Biochemist: The target is a cupin domain-containing protein from Bacteroidota.

Target sequence: MNIAKEITFNVDKPFVLPIRKTETVHIFALGLLKEQIFAKHKTQIPALLVVLQGSILFRINSEEIRLAALDTYQIPIDTEHDVTGLDEENIFMITKEKA

Starting antibody Fv, numbered sequentially along each chain: VH: QVQLVQSGAEVKKTGSSVKVSCKASGYIFLLNNIHWVRQAPGQALEWMGHFNPLRDTEKYNDKFKGRVTLTVDRSMSTAYMELSSLRSEDTAMYYCKTDINLLDYWGQGTMVTVSS VL: DIVMTQSPDSLAVSLGERATINCKSSQSLLSKYSKKSILTWYQQKPGQPPKLLIYWNSTRASGVPDRFSGSGSGTDFTLTISSLQAEDVAVYYCQNTRRRPLTFGQGTKVEIK

Predicted starting complex, target first:
């Protein structure tokens, strides 16, 4: 699978690409156009965000954090966050893993 | 440091084509979109389109529909803009640019002169 | 397409005085998420590519002096140079950076009076 080739950018909503799901691991990628939002989320499982292409605005705890390609961010559990695309086309990946 | 180095000036006849190159360095070429912008002498800047090198896809300004082709050579970290069926009004400085985390970087420009 | 219209086309300002450049868009550039207008200002000196001054209407790019400021909302925008310096003689462009095609204003030439 090539994530960049499987991603489709839709004007109406973010595109979610499943990569791997097991009982302990959930990995998916997202495609965002400029100004698109991956809506506010809260997770009970630790998550790692990795930017694959472009740039995103990551909002957490009333802070705005700009993440460029290849930046990572460890998302704490039980904390609301959202993601907005900053470049024309943006791709990031979320990895969730149970202990 | 990020650099975009463009090919040299071109003198072309009406009806021909021109292909301008833009070699990127100082970042991983695949990880950001690249744009092409032109400016006729004494005139405003004009956005021509952009290319996503990771997806190998492009979007054009409809003003140039059918005449502009954007491509890349991933192995050389180089973007190309080809403009066909040249007219005298295509005489302009052509720039490539990329935006990384809201900071922009421009090539030095390529002057293309079109004469009959 | 979003049309960007600048005024005036040219402006002569005495050294140390205020220069004001207006830009209007035919459609709103306001982001409902950031509450910022996605509007960019550039400075271009002769023989050089454009240089980023202001993004998101009001945020100065790194290394841009405090005398440059952007203001306005939605469809009406202003670039202000609070105390014009000799090195500020240039053409200034606004650009719609919200929606493709990413159209530019026609430019405003700033000169020393």
């Amino acid at each position: 699978m090539n994530i960049a080739k499987e991603i489709t950018f839709n004007v109406d909503k973010p595109f979610v690409l499943p990569i791997r799901k097991t009982e302990t691991v959930h990995i998916f990628a997202l495609g965002l156009l400029k100004e698109q939002i991956f809506a506010k989320h809260k997770t009970q499982i630790p998550a790692l965000l990795v930017v694959l292409q472009g740039s995103i605005l990551f909002r957490i705890n009333s802070e705005e954090i700009r993440l460029a390609a290849l930046d990572t961010y460890q998302i704490p559990i039980d904390t609301e966050h959202d993601v907005t695309g900053l470049d024309e086309e943006n791709i990031f990946m979320i990895t969730k893993e149970k202990a | 440091q990020v650099q975009l180095v463009q090919s040299g000036a071109e003198v072309k006849k009406t009806g021909s084509s021109v292909k301008v190159s833009c070699k990127a360095s100082g970042y991983i070429f695949l990880l950001n979109n690249i744009h092409w912008v032109r400016q006729a002498p004494g005139q405003a800047l004009e956005w021509m389109g952009h290319f996503n090198p990771l997806r190998d896809t492009e979007k054009y300004n409809d003003k140039f529909k059918g005449r502009v082709t954007l491509t890349v050579d991933r192995s050389m970290s180089t973007a190309y803009m080809e403009l066909s069926s040249l007219r005298s009004e295509d005489t302009a400085m052509y720039y490539c640019k990329t935006d990384i985390n809201l900071l922009d970087y421009w090539g030095q420009g390529t002057m293309v002169t079109v004469s009959s | 397409d979003i049309v960007m219209t600048q005024s005036p086309d040219s402006l002569a300002v005495s050294l140390g005085e205020r220069a004001t450049i207006n830009c209007k868009s035919s459609q709103s550039l306001l982001s409902k998420y950031s509450k910022k207008s996605i509007l960019t200002w550039y400075q271009q000196k002769p023989g050089q590519p454009p240089k980023l001054l202001i993004y998101w209407n009001s945020t100065r790019a790194s290394g841009v002096p405090d005398r440059f400021s952007g203001s306005g909302s939605g469809t009406d925008f202003t670039l202000t140079i609070s105390s014009l310096q000799a090195e500020d003689v240039a053409v200034y462009y606004c650009q719609n950076t919200r929606r493709r095609p990413l159209t530019f204003g026609q430019g405003t030439k700033v000169e020393i009076k």

Structural biologist: Every structure here, and every gain, loss or unchanged result, is estimated by computation rather than measured.

Biochemist: How does the first candidate, light-chain I38R, fare?

Structural biologist: It is inferior to the starting design by the score. In CDR-L1, I38 packs against target E35. Arginine might seem a natural partner for glutamate, but no reliable pose emerges, perhaps because the longer side chain fits poorly.

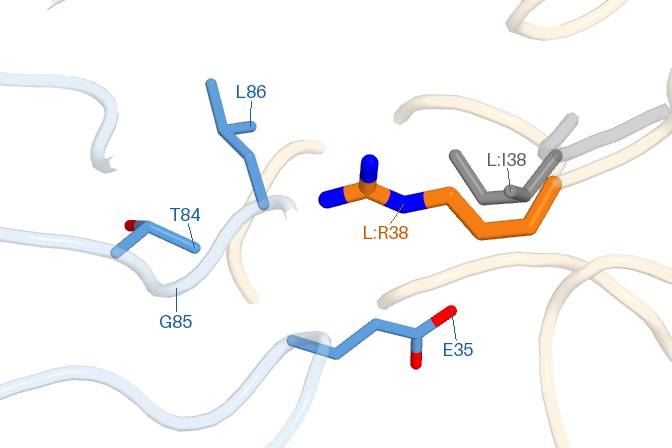
Light-chain I38R near target E35, T84 and L86, with the old side chain gray, the new one orange and target residues blue. Here and below, any dashes link polar atoms that lie close in one sampled model; the description keeps to bonds found in a majority of the models.

Biochemist: What about heavy-chain L31K/L102T?

Structural biologist: That is predicted to be severely damaging. L31, in CDR-H1, rests against target A69 and L70 and hydrogen-bonds to G54, backbone to backbone. L102 only grazes target R66 and L86. The complex cannot be placed confidently. Lysine may suit that nonpolar patch poorly, though either replacement could be responsible.

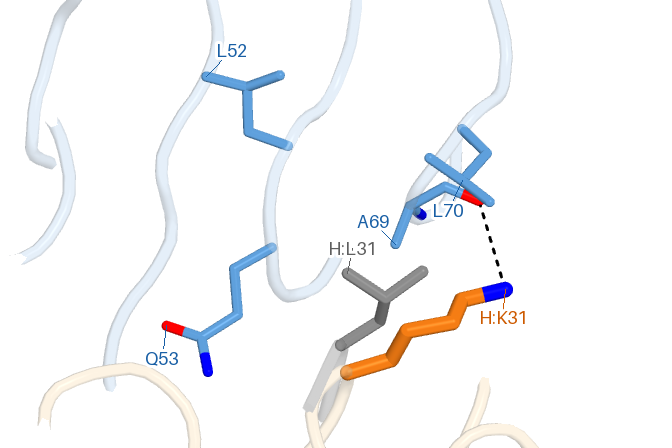
Heavy-chain L31K beside target Q53, A69 and L70.

Biochemist: And heavy-chain D99K with light-chain I38H?

Structural biologist: By the score, it is far inferior. D99, in CDR-H3, brushes target D87, so lysine looks electrostatically attractive. But the isoleucine against target E35 goes too, and the pose becomes too uncertain to separate their effects.

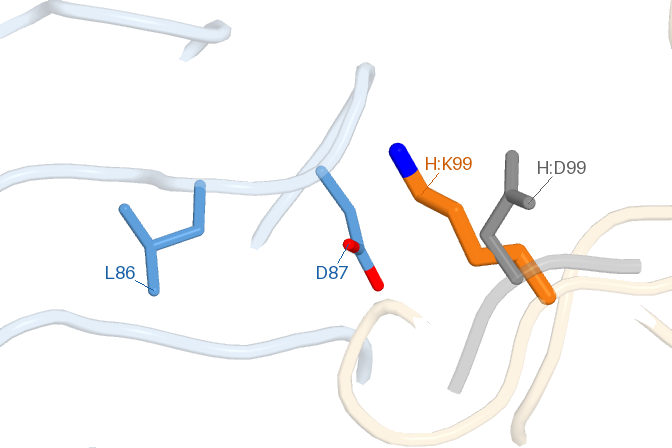
Heavy-chain D99K near target L86 and D87.

Biochemist: Next is heavy-chain N32L with light-chain R100L.

Structural biologist: The pair is predicted to be damaging. Heavy-chain position 32 gives up its faint contact with target Q53, G54 and D87. In CDR-L3, leucine still packs against target E88 but cannot form arginine's salt bridge, a plausible cost. Heavy-chain N33 also loses its hydrogen bond to the target E89 backbone.

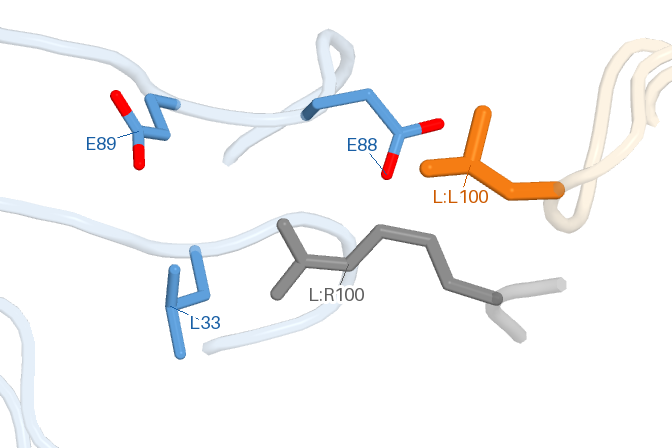
Light-chain R100L beside target E88 and E89.

Biochemist: What happens with light-chain Y33M/Y55R?

Structural biologist: It comes out far inferior by the score. Y33 lies against target I37, its backbone bonded to R59, while framework Y55 hydrogen-bonds to target R66. No dependable pose remains. Losing a ring and putting arginine near arginine are both possible causes.

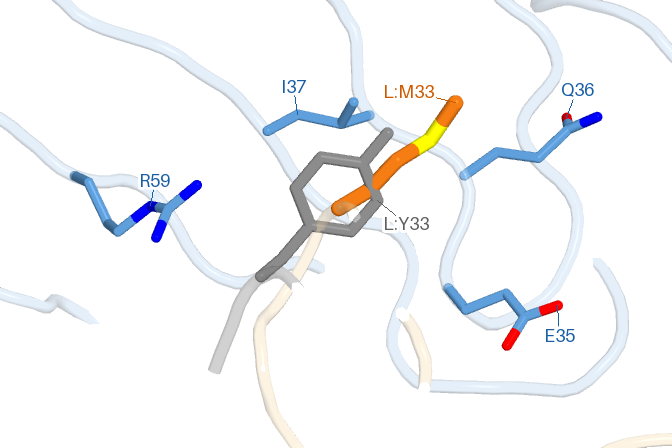
Light-chain Y33M near target E35, I37 and R59.

Biochemist: And heavy-chain R55Y/N101R?

Structural biologist: Heavy damage is predicted. R55, in CDR-H2, hydrogen-bonds to the backbone of target A4 and I7, packs on A4 and F9, and forms a salt bridge with E89. N101 contacts target S55 and A68. The new arrangement is unresolved, but tyrosine cannot reproduce that charged tip, and arginine may crowd position 101.

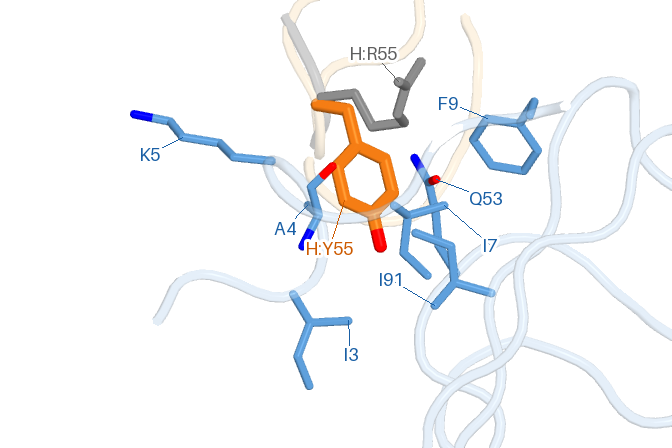
Heavy-chain R55Y laid onto the earlier design's pose, near target A4, I7 and F9.

Biochemist: How about heavy-chain N101S with light-chain T97A?

Structural biologist: This candidate is superior by the score and becomes the working design. N101 has a backbone hydrogen bond to target S55 and packs on A68. Serine instead nestles against G54 and S55, bonding to D87 through both backbone and side chain. Light-chain position 97 keeps its backbone bond to target K34.

Heavy-chain D99 gains a bond to the target E88 backbone, and heavy-chain I100 packs on L86 and D87. The smaller serine may let CDR-H3 settle closer, although both replacements arrive together and hydrogen bonds from heavy-chain N33 and light-chain Y55 disappear.

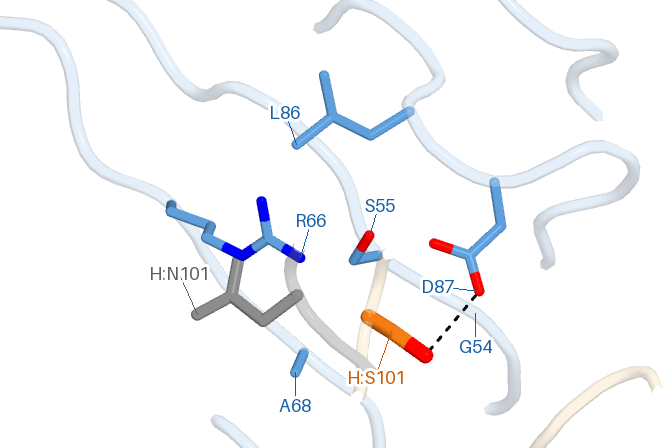
Heavy-chain N101S among target G54, S55, A68 and D87.

Biochemist: What does heavy-chain D99S/I100N do?

Structural biologist: It is inferior to the working design by the score. Serine removes a like-charge encounter with target D87 and hydrogen-bonds to it, but loses the bond to the E88 backbone. Asparagine gives up isoleucine's packing on target L86 and D87 and its backbone bond to R66. Heavy-chain S101 also lets go of D87. These losses apparently outweigh any relief from repulsion.

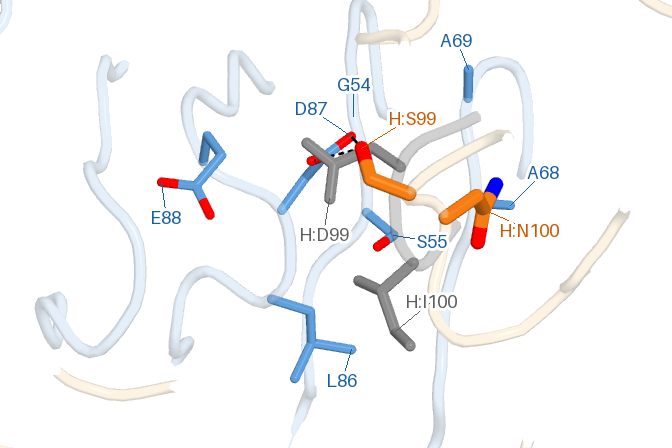
Heavy-chain D99S/I100N near target S55, L86, D87 and E88.

Biochemist: And heavy-chain R55K alone?

Structural biologist: The replacement is predicted to be advantageous, and it joins the working design. Lysine keeps the bonds to the backbone of target A4 and I7 and the packing on A4 and F9, while the E89 salt bridge goes. That bridge seems dispensable, but the contacts do not explain the gain.

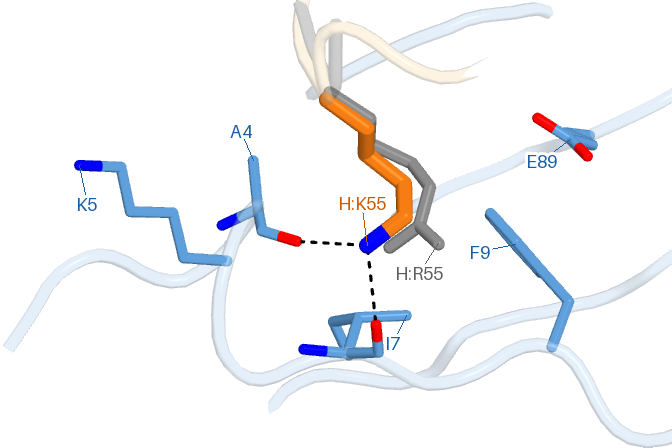
Heavy-chain R55K beside target A4, I7, F9 and E89.

Biochemist: Next comes heavy-chain L31G/L54D.

Structural biologist: The score rates it far inferior. L31 covers target A69 and L70, and L54 packs on target A4 and Q53. Glycine removes one nonpolar side chain and aspartate puts a charge in place of the other, which may be why no convincing pose is found.

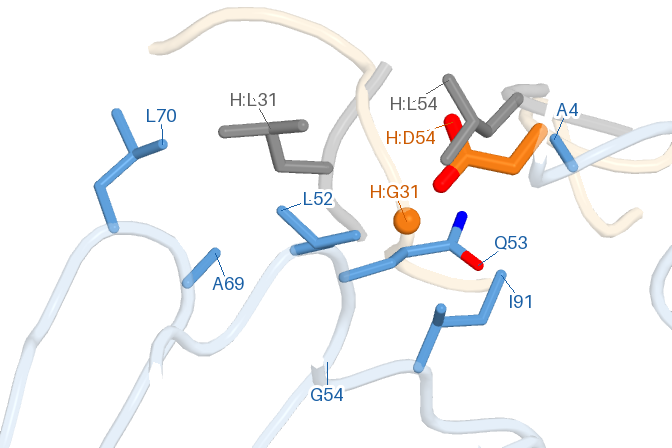
Heavy-chain L31G/L54D laid onto the earlier design's pose, near target A4, Q53, A69 and L70.

Biochemist: What of heavy-chain N52D with light-chain S31R?

Structural biologist: Together they are predicted to be very damaging. N52 hydrogen-bonds to target Q53 and E89, and S31 sits against target E35. The candidate has no trustworthy pose. Aspartate would lose the amide donor and face a negative charge, while arginine may be too large for serine's place.

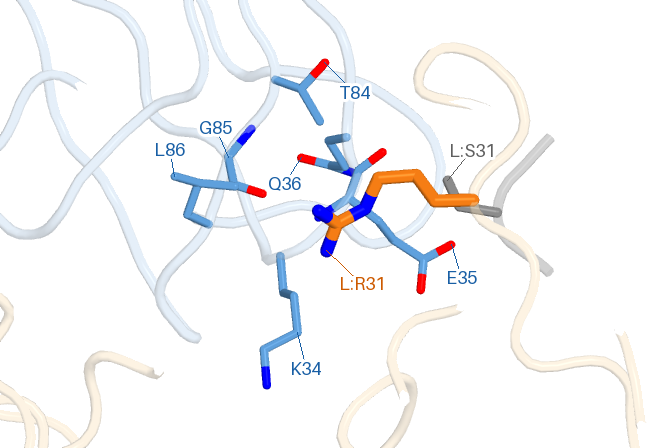
Light-chain S31R laid onto the earlier design's pose, near target K34, E35 and Q36.

Biochemist: And heavy-chain L31K/D99E?

Structural biologist: It is far inferior by the score, with the binding mode left uncertain. Lysine displaces the leucine against target A69 and L70, and glutamate lengthens an acid already close to target D87. Every change at heavy-chain L31 has fared badly, but always alongside another replacement.

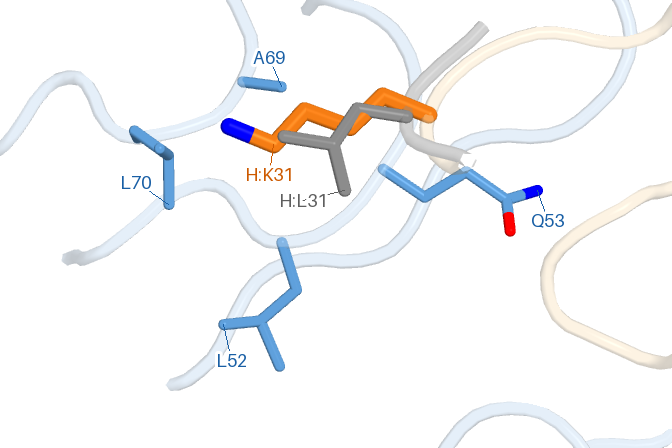
Heavy-chain L31K near target L52, A69 and L70.

Biochemist: How does heavy-chain N33L with light-chain R100K compare?

Structural biologist: It is superior by the score, so both enter the working design. N33 by now scarcely reaches target Q53 and E89, whereas leucine packs against E88 and E89, presumably along their carbon stems. Lysine keeps arginine's salt bridge to target E88 but not to E89. The added packing may help, though neither replacement is seen alone.

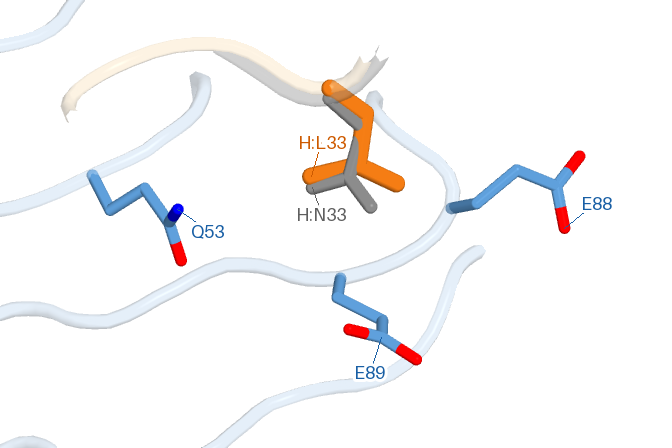
Heavy-chain N33L beside target Q53, E88 and E89.

Biochemist: What about heavy-chain S101N with light-chain S31N?

Structural biologist: The combination is predicted to be damaging. Heavy-chain N101 trades serine's bonds to target D87 for a backbone bond to S55 and packing on R66. Heavy-chain D99 and I100 lose their holds on target E88 and L86, respectively. Light-chain N31 still hydrogen-bonds to target E35 but no longer packs against it.

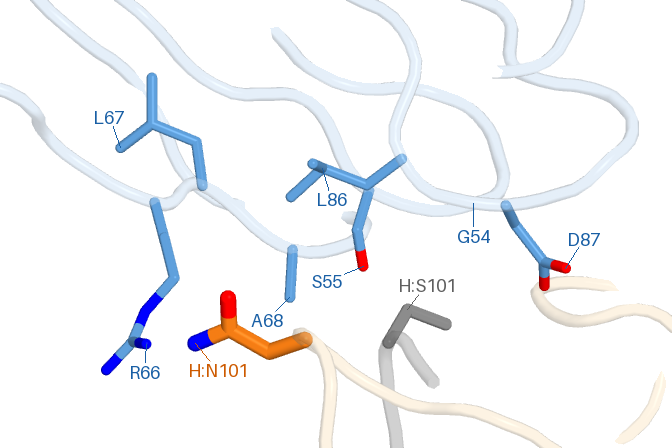
Heavy-chain S101N among target S55, R66 and D87.

Biochemist: And heavy-chain S101N by itself?

Structural biologist: That too is inferior by the score. Asparagine returns to target S55 and A68, leaving D87, and the same neighboring CDR-H3 contacts vanish despite gains elsewhere. This isolates serine as the preferred residue of the two, probably because it helps seat the loop.

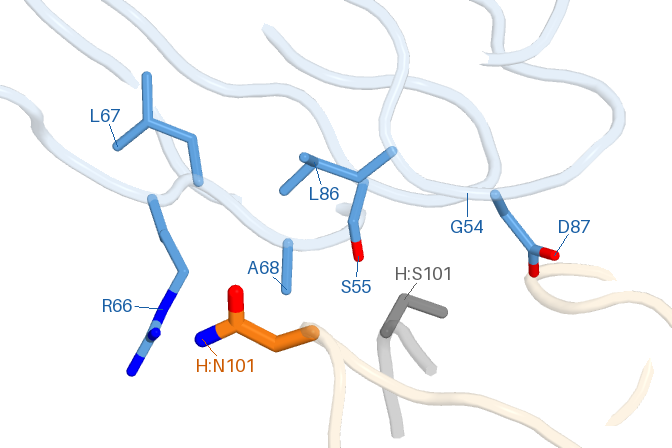
Heavy-chain S101N near target S55, A68 and D87.

Biochemist: What does light-chain S37D do?

Structural biologist: It is predicted to be tolerated, scoring about the same, and is not carried forward. Neither residue makes lasting contact with the target from this CDR-L1 position.

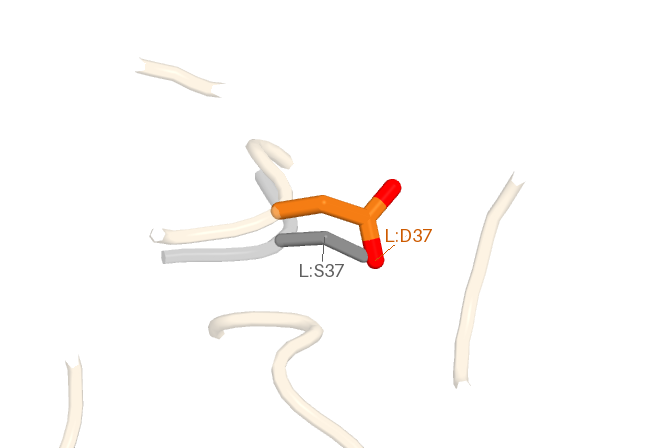
Light-chain S37D, with no target residue close enough to be drawn.

Biochemist: Which design is best overall?

Structural biologist: The one carrying heavy-chain N33L/R55K/N101S and light-chain T97A/R100K. It is far superior to the start by the score, with a confidently predicted interface.

Final sequence: VH: QVQLVQSGAEVKKTGSSVKVSCKASGYIFLLNLIHWVRQAPGQALEWMGHFNPLKDTEKYNDKFKGRVTLTVDRSMSTAYMELSSLRSEDTAMYYCKTDISLLDYWGQGTMVTVSS VL: DIVMTQSPDSLAVSLGERATINCKSSQSLLSKYSKKSILTWYQQKPGQPPKLLIYWNSTRASGVPDRFSGSGSGTDFTLTISSLQAEDVAVYYCQNARRKPLTFGQGTKVEIK

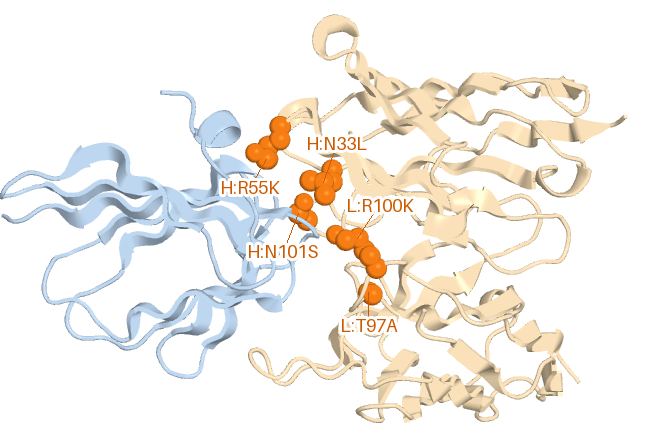
The whole final complex, with the target pale blue, the binder pale orange and side chains that differ from the start as orange spheres.

Biochemist: So what does this target want from a binder?

Structural biologist: The predictions favor close contact with the target's L86 to E89 stretch. On the heavy chain, that means a small hydroxyl at 101 for D87, nonpolar I100 against L86, D99 bonding to the E88 backbone, L33 against the glutamates and an amide at 52. Heavy-chain leucines at 31 and 54 cover target A69, L70 and A4, while lysine at 55 reaches the backbone of A4 and I7.

On the light chain, the favored design has a positive residue at 100 for target E88, and Y33 and W56 packing on target I37 and L86, respectively. Light-chain S31 and I38 sit against target E35, while light-chain R98 and R99 supply its salt bridges.

The predictions argue against arginine at light-chain 38 and asparagine at heavy-chain 101. Less certainly, since the replacements come in pairs, they discourage stripping out nonpolar packing or adding long charged residues simply because an acid lies nearby.